A minibinder for a PurE domain-containing protein

The target was a PurE domain-containing protein, with this sequence: MLMDQTLKELIEAGHGVAIIVAGSDSDKPHIEKIITALRRQYRVPYEVRILSAHKQALGDEIGDFIREYQEFAGYPLAFIAVAGGTDALSGMLAFNLPFPVISCAPDATPTAPNISCLTNPPGNSNACIIRPENAARFVAQMFAWCNHNIAERLLQEEAKKVSSLNAADRESRVGMLYLGEEEED

The binder started out as: SLEGLELMTARDVLALFSRVDALAQERARTEGRAVTDAEIDDFLDAVEDEMYATNPRLKRPGA

Here is the predicted structure of the unmutated complex.
Amino acid sequence: MLMDQTLKELIEAGHGVAIIVAGSDSDKPHIEKIITALRRQYRVPYEVRILSAHKQALGDEIGDFIREYQEFAGYPLAFIAVAGGTDALSGMLAFNLPFPVISCAPDATPTAPNISCLTNPPGNSNACIIRPENAARFVAQMFAWCNHNIAERLLQEEAKKVSSLNAADRESRVGMLYLGEEEED
Amino acid sequence: SLEGLELMTARDVLALFSRVDALAQERARTEGRAVTDAEIDDFLDAVEDEMYATNPRLKRPGA
Repeated sequence: MLMDQTLKELIEAGHGVAIIVAGSDSDKPHIEKIITALRRQYRVPYEVRILSAHKQALGDEIGDFIREYQEFAGYPLAFIAVAGGTDALSGMLAFNLPFPVISCAPDATPTAPNISCLTNPPGNSNACIIRPENAARFVAQMFAWCNHNIAERLLQEEAKKVSSLNAADRESRVGMLYLGEEEED
Repeated sequence: SLEGLELMTARDVLALFSRVDALAQERARTEGRAVTDAEIDDFLDAVEDEMYATNPRLKRPGA
């Protein structure tokens, strides 16, 4: 299948690929935040899949997915699972794949976190990151050792944040003393 | 299906990055210097805008 071959080549290049797995297409806004950050802030390539843990009784869609990615053990891959509720998807992926899996639940907020991924049984793993942009940053950090472009983007994002804070501080002080144009940073 | 979500796929992102790199290489060649990070951001903006304008499958986030 042509799509599989392109993705296979991208993975085999060994520079890092993020795999976003969502339980429902209704989670598109959450997925958009993650992939926009991956693409724009960190230059991390990605693939998105819609897989439902609820369909396991009707067929082995998740099993086929798992077997497909197991072939790439040893390549730099990371998974972001976007599933609300009990989040069975992230647990299934984390147990059966030799790659990090980060739960980024669409129904979680900083004040009402979905922590179901933290209750995986002994012998499994867990990672939970509430903010979509922070999940993307964490994946970028995982690949910085093997992708110098991603590493540079991470340093650039830190520098942009510092520059923005310095500019805001200068504006506050200038605004208190003078009403005028600020210098470019 | 990602096509039903109107999102960029791995193929789209690879094309985006390849085109940005080509623009950066051409700029560096014609101006005899390395391109800046700001120029890379500008190329990302320009190529993304073109992709959303010319590919009916894609819809800009929030549109």

All the structures and effects on binding that follow came from computer prediction, and none from measurement at the bench.

1. Let's begin with E48→Y, in the binder's second helix, which was predicted to be very harmful. The glutamate had formed salt bridges with the target's R39 and R40 and rested against R40. With tyrosine there, the binder could no longer be placed on the target with any certainty. A neutral ring presumably could not stand in for a negative charge beside those arginines, so we stayed with the starting design.

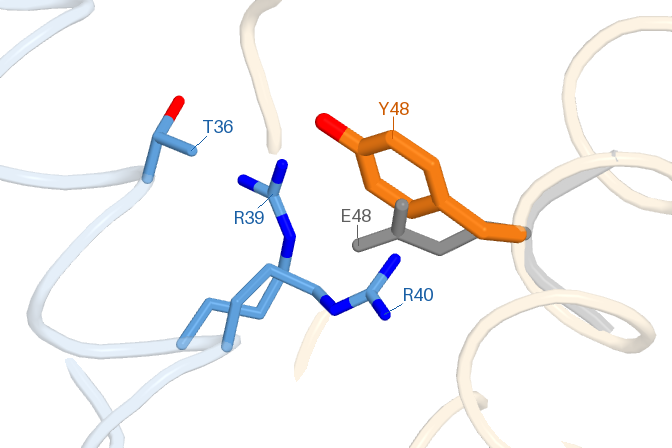
E48→Y near the target's T36, R39 and R40, with the variant overlaid on the earlier design's pose, the old side chain in gray, the new one in orange and target residues in blue. Here and below, any dashes link polar atoms that lie close in one sampled model; some don't hold up in repeat predictions, and the text doesn't count them.

2. F17→V took us to the binder's first helix, and the prediction was that it would do serious harm. The phenylalanine had lain against the target's R39, R43, V44 and P45, whereas the valine candidate had no reliable bound arrangement. Valine is also hydrophobic, but it was probably too short to cover that patch. The phenylalanine stayed.

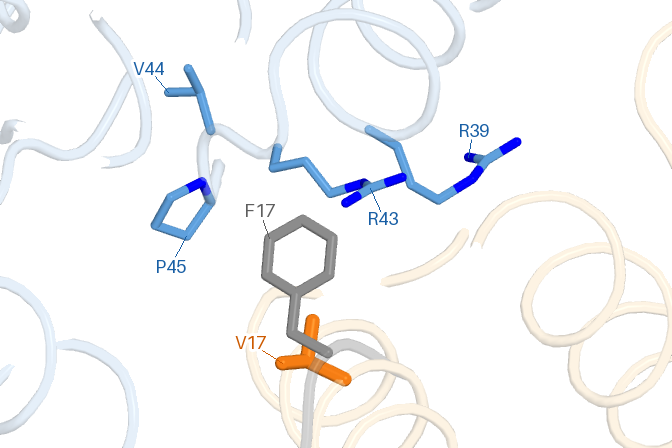
F17→V with the target's R39, R43, V44 and P45.

3. Back in the second helix, D41→N was predicted to be harmless, though no improvement. The aspartate had made salt bridges with the target's R153 and K160 and a hydrogen bond to Q156. Asparagine, similar in shape but uncharged, made only a hydrogen bond to R153. Apparently these salt bridges counted for little, and the mutation was not carried forward.

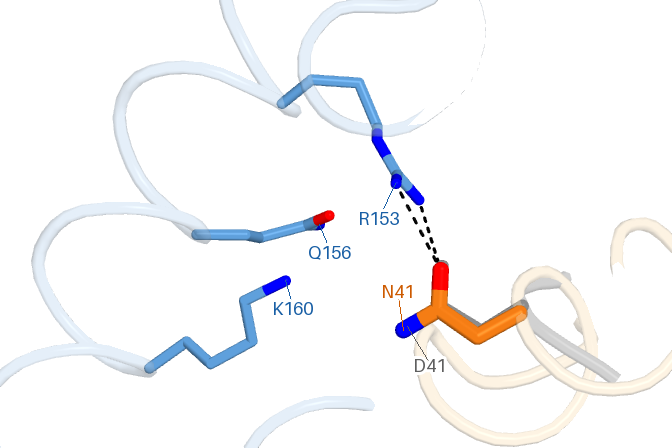
D41→N with the target's R153, Q156 and K160.

4. In the binder's N-terminal loop, L5→G made essentially no predicted difference. The leucine had touched the target's D25, K28 and I50, with a backbone hydrogen bond to K28. Glycine made no lasting contact, and the binder also lost E6's salt bridge to K28 and L16's contact with R39. That so much could go at no cost suggests that the binder was anchored elsewhere. We kept the leucine.

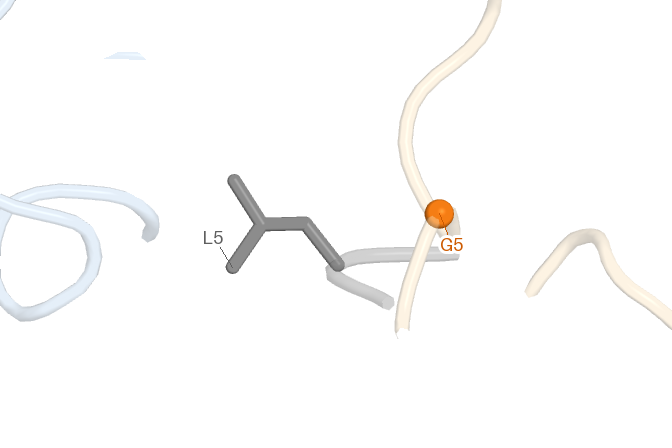
L5→G, with the old binder overlaid on the new pose and no target residue near enough to draw.

5. One position along, the charge reversal E6→R was predicted to be helpful. The glutamate had paired with the target's K28, while the arginine had no persistent partner on the target at all. The contacts do not explain the gain, although they do suggest that the K28 salt bridge was dispensable. This candidate became the best design so far, and we built on it.

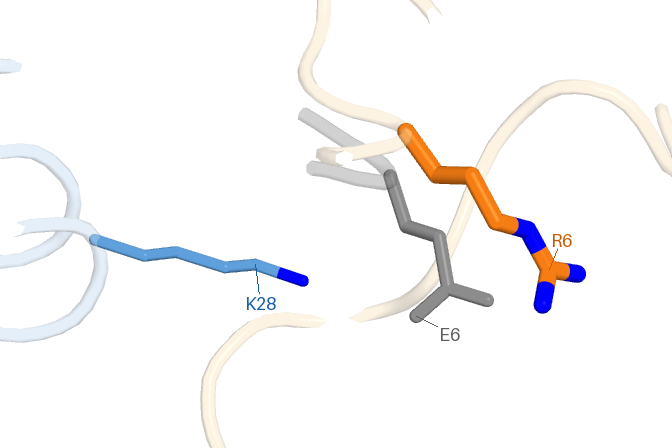
E6→R with the target's K28.

6. R11→K, in the first helix, came out as harmless in the prediction, about level with the best design so far. The arginine had formed a salt bridge with the target's D4, and had both touched and hydrogen-bonded to T6. The shorter lysine retained only the touch on T6. Those polar links therefore seemed to add little, but with nothing gained, arginine remained.

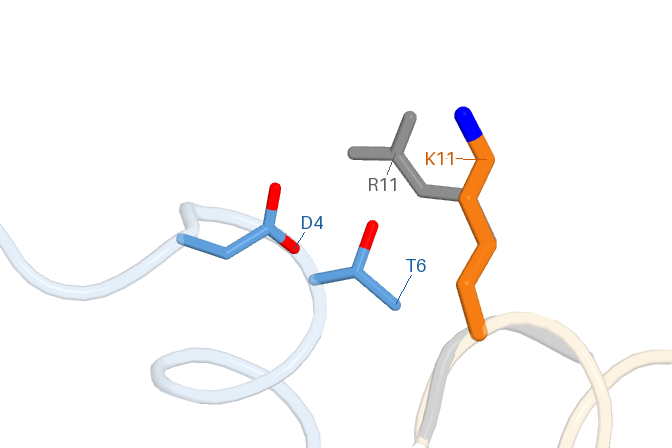
R11→K with the target's D4 and T6.

7. Then came V13→A, in the same helix, a mutation predicted to be severely harmful. The valine had sat against the target's P45 and Y46, where a loop runs into a strand. With alanine, no dependable complex emerged. Trimming away the valine's methyl groups likely left a gap at a spot that needed a close hydrophobic fit, and the candidate was dropped.

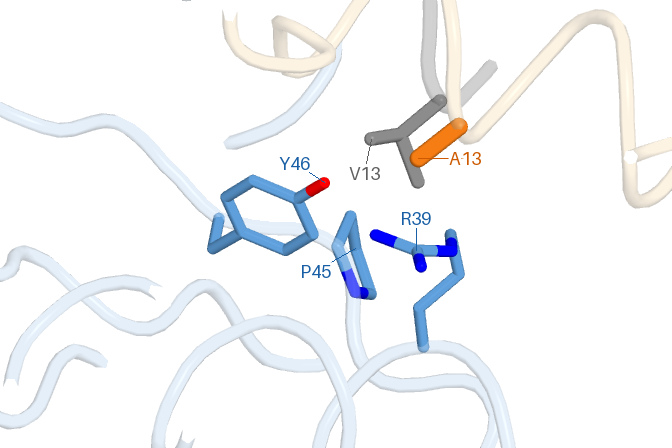
V13→A with the target's R39, P45 and Y46.

8. The prediction for D37→Q, in the second helix, was that it would be helpful. The aspartate had leaned on the target's Q156 and hydrogen-bonded to it. Glutamine still leaned on Q156 but hydrogen-bonded to R153, and elsewhere the binder's L14 came against the target's L10. The longer reach of the amide may have suited this target helix, though the new leucine contact could also have contributed. The best design so far now carried E6→R + D37→Q.

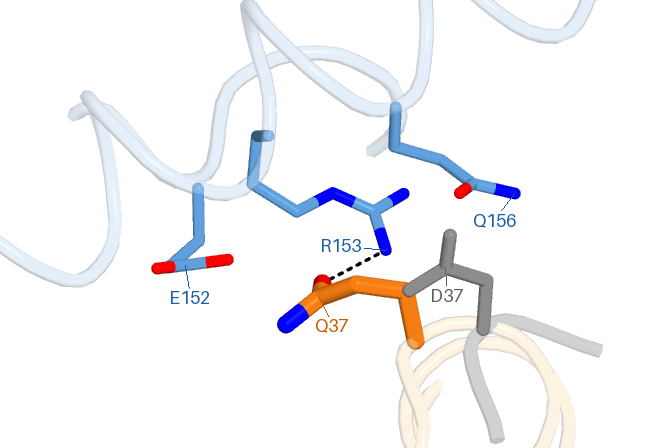
D37→Q with the target's E152, R153 and Q156.

9. Further along the second helix, L44→F was predicted to be highly harmful. The leucine had only grazed the target's R40 and R153, and phenylalanine pressed against R40 and R43. But look at what went with that: the binder's L7 left the target's E32, A10 left E47, and L16 left R39. The larger ring may have wedged the binder away from its other contacts. We did not keep it.

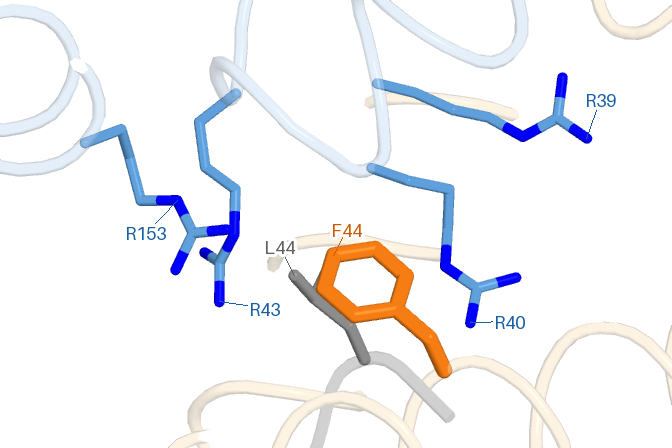
L44→F with the target's R39, R40, R43 and R153.

10. With L5→F we returned to the N-terminal loop, and the predicted harm was large. Phenylalanine preserved the leucine's contacts with the target's D25, K28 and I50, including the backbone hydrogen bond, and added I31. Those contacts do not account for the result. Since glycine had been tolerated here, the trouble may have been accommodating a bulky, rigid ring. Leucine was retained.

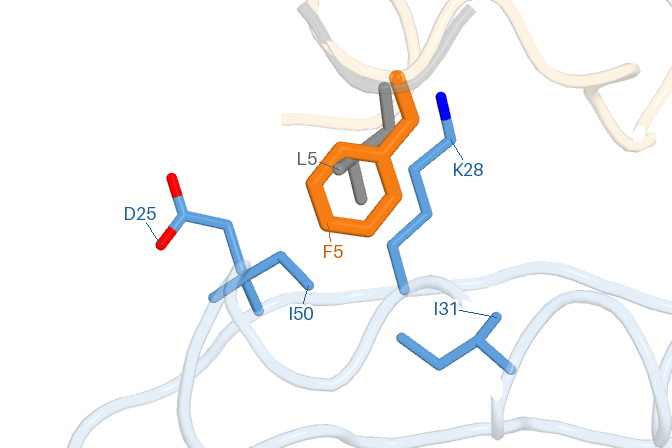
L5→F with the target's D25, K28, I31 and I50.

11. M8→N, in the same loop, was predicted to be harmless, with no real change either way. Methionine had rested on the target's R39, while asparagine lay against V48 and joined it in a backbone-to-backbone hydrogen bond. The rest of the loop shifted too. The binder's S1 and E3 gained backbone hydrogen bonds to K28, while L5 lost its own and traded D25 and I50 for I31. The loop seemed to have more than one workable arrangement, and we left methionine in place.

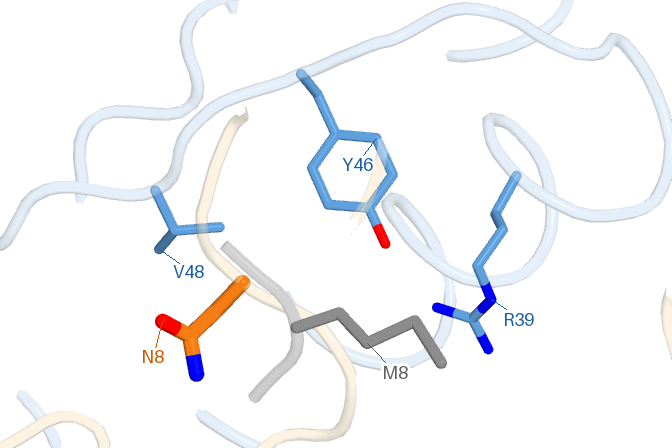
M8→N with the target's R39, Y46 and V48.

12. Next was L5→E, which was predicted to be harmful. Glutamate held on to the backbone hydrogen bond with the target's K28, but lost the leucine's packing against D25, K28 and I50 and formed no salt bridge. Lost packing alone is an unlikely cause, given the glycine result. More plausibly, a negative charge was unwelcome near the acidic D25 and the hydrophobic I50. The candidate was set aside.

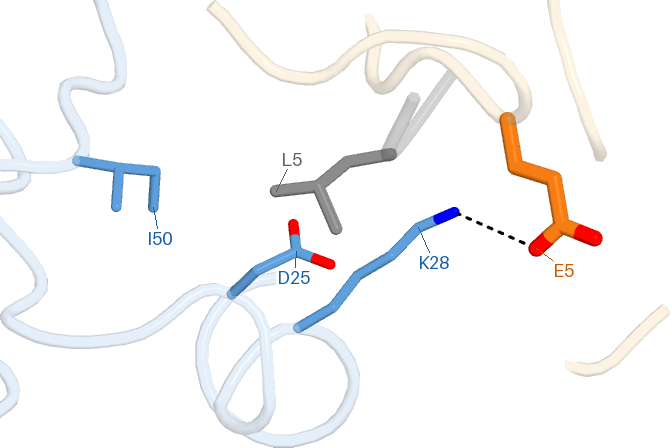
L5→E with the target's D25, K28 and I50.

13. F17→W, in the first helix, was a helpful mutation by prediction. Phenylalanine had covered the target's R39, R43, V44 and P45. Tryptophan instead lay against R43 and R153 and hydrogen-bonded to the backbone of R39. Around it, the binder's A10 gained contact with P45, V13 with R39 and E48 with R40, while D41 lost its salt bridge to R153. Recalling the valine result, we can infer that this site rewarded a large aromatic ring, with the indole NH supplying a donor that phenylalanine lacks. Tryptophan joined the best design so far.

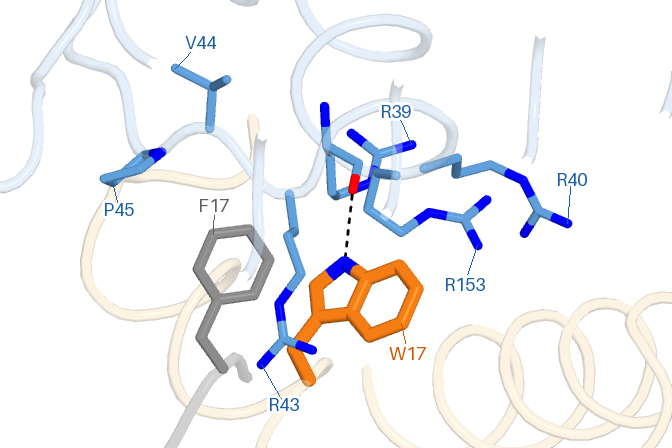
F17→W with the target's R39, R40, R43, V44, P45 and R153.

14. The same side chain in the second helix, E48→W, was predicted to be extremely harmful. The glutamate's salt bridges with the target's R39 and R40 were no longer possible, and the binder found no convincing position. Aromatic rings can stack on arginines, but as with tyrosine, that apparently could not replace the charge pairing. Glutamate stayed.

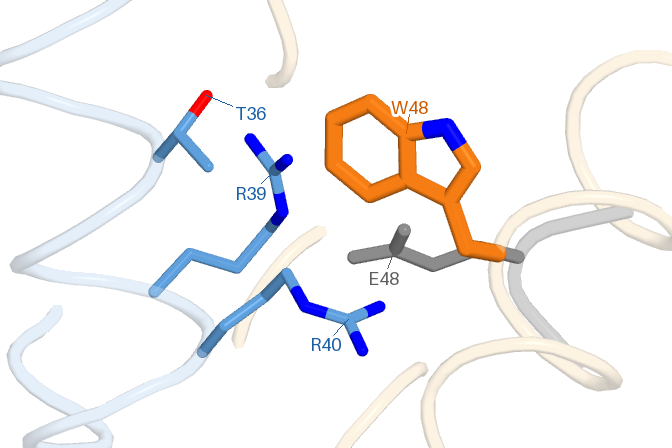
E48→W near the target's T36, R39 and R40, with the variant overlaid on the earlier design's pose.

15. For V13→I, in the first helix, the predicted effect was harmful. Isoleucine touched the same target residues as valine: R39, P45 and Y46. Farther off, the binder's L2 met R49 and its G62 made a backbone hydrogen bond to E32, but L5 lost D25 and its hydrogen bond to K28, and M8 lost R39. The extra carbon may have nudged the binder out of position. With alanine seemingly too small and isoleucine too large, we kept valine.

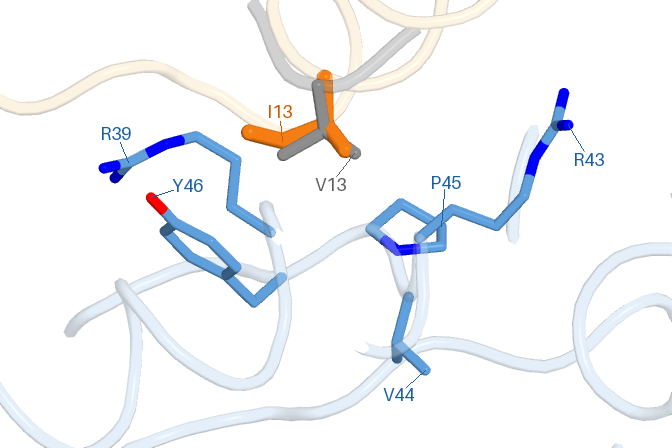
V13→I with the target's R39, R43, V44, P45 and Y46.

16. E48→K reversed a charge in the second helix and was predicted to be very harmful. Where glutamate had paired with the target's R39 and R40, lysine would be expected to repel them, and no trustworthy complex resulted. Every replacement tried here removed the negative charge, which points to that charge as the key feature. The mutation was discarded.

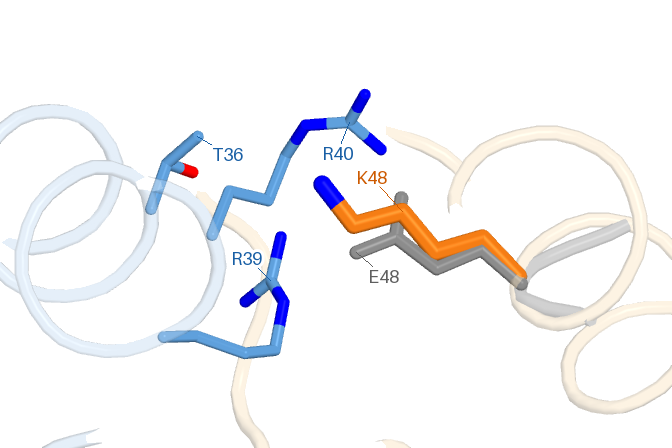
E48→K near the target's T36, R39 and R40, with the variant overlaid on the earlier design's pose.

The best design overall carried E6→R + F17→W + D37→Q. It was predicted to be a large improvement on the start, with a confidently modelled interface, and its sequence was: SLEGLRLMTARDVLALWSRVDALAQERARTEGRAVTQAEIDDFLDAVEDEMYATNPRLKRPGA

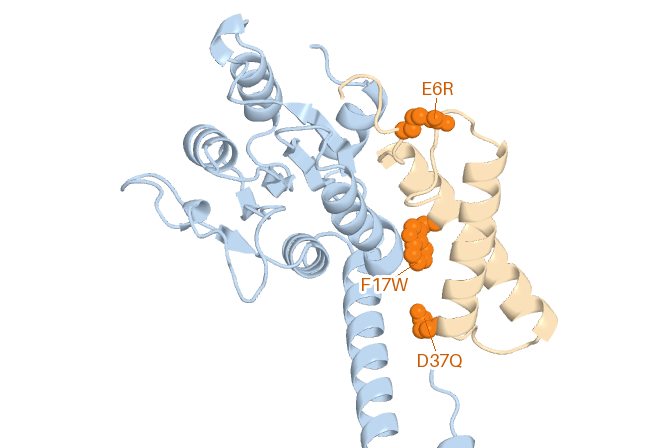
The whole final complex, with the target in pale blue, the binder in pale orange and the side chains that differ from the start as orange spheres.

So what did this target want from a binder? The predictions favored a firm hold on the stretch from its R39 to Y46, carried by the binder's positions 13, 17 and 48. Position 13 did best with valine, fitted against P45 and Y46. Position 17 called for a large aromatic, preferably tryptophan, lying against R43 and R153 and bonding to the R39 backbone. Position 48 called for the negative charge of glutamate facing R39 and R40. The binder's D21 and D45 also paired with R43 and R40, but were never varied.

Away from that center, the predictions favored glutamine at binder position 37, reaching the target's R153 and Q156, and arginine at position 6, for reasons the contacts left open. They tolerated the mutations tried at 8, 11 and 41, so not every salt bridge mattered. They argued against aromatic or positive residues at 48, a small side chain at 17, shrinking or enlarging the valine at 13, phenylalanine at 44, and phenylalanine or glutamate at 5, even where the larger side chain touched more of the target.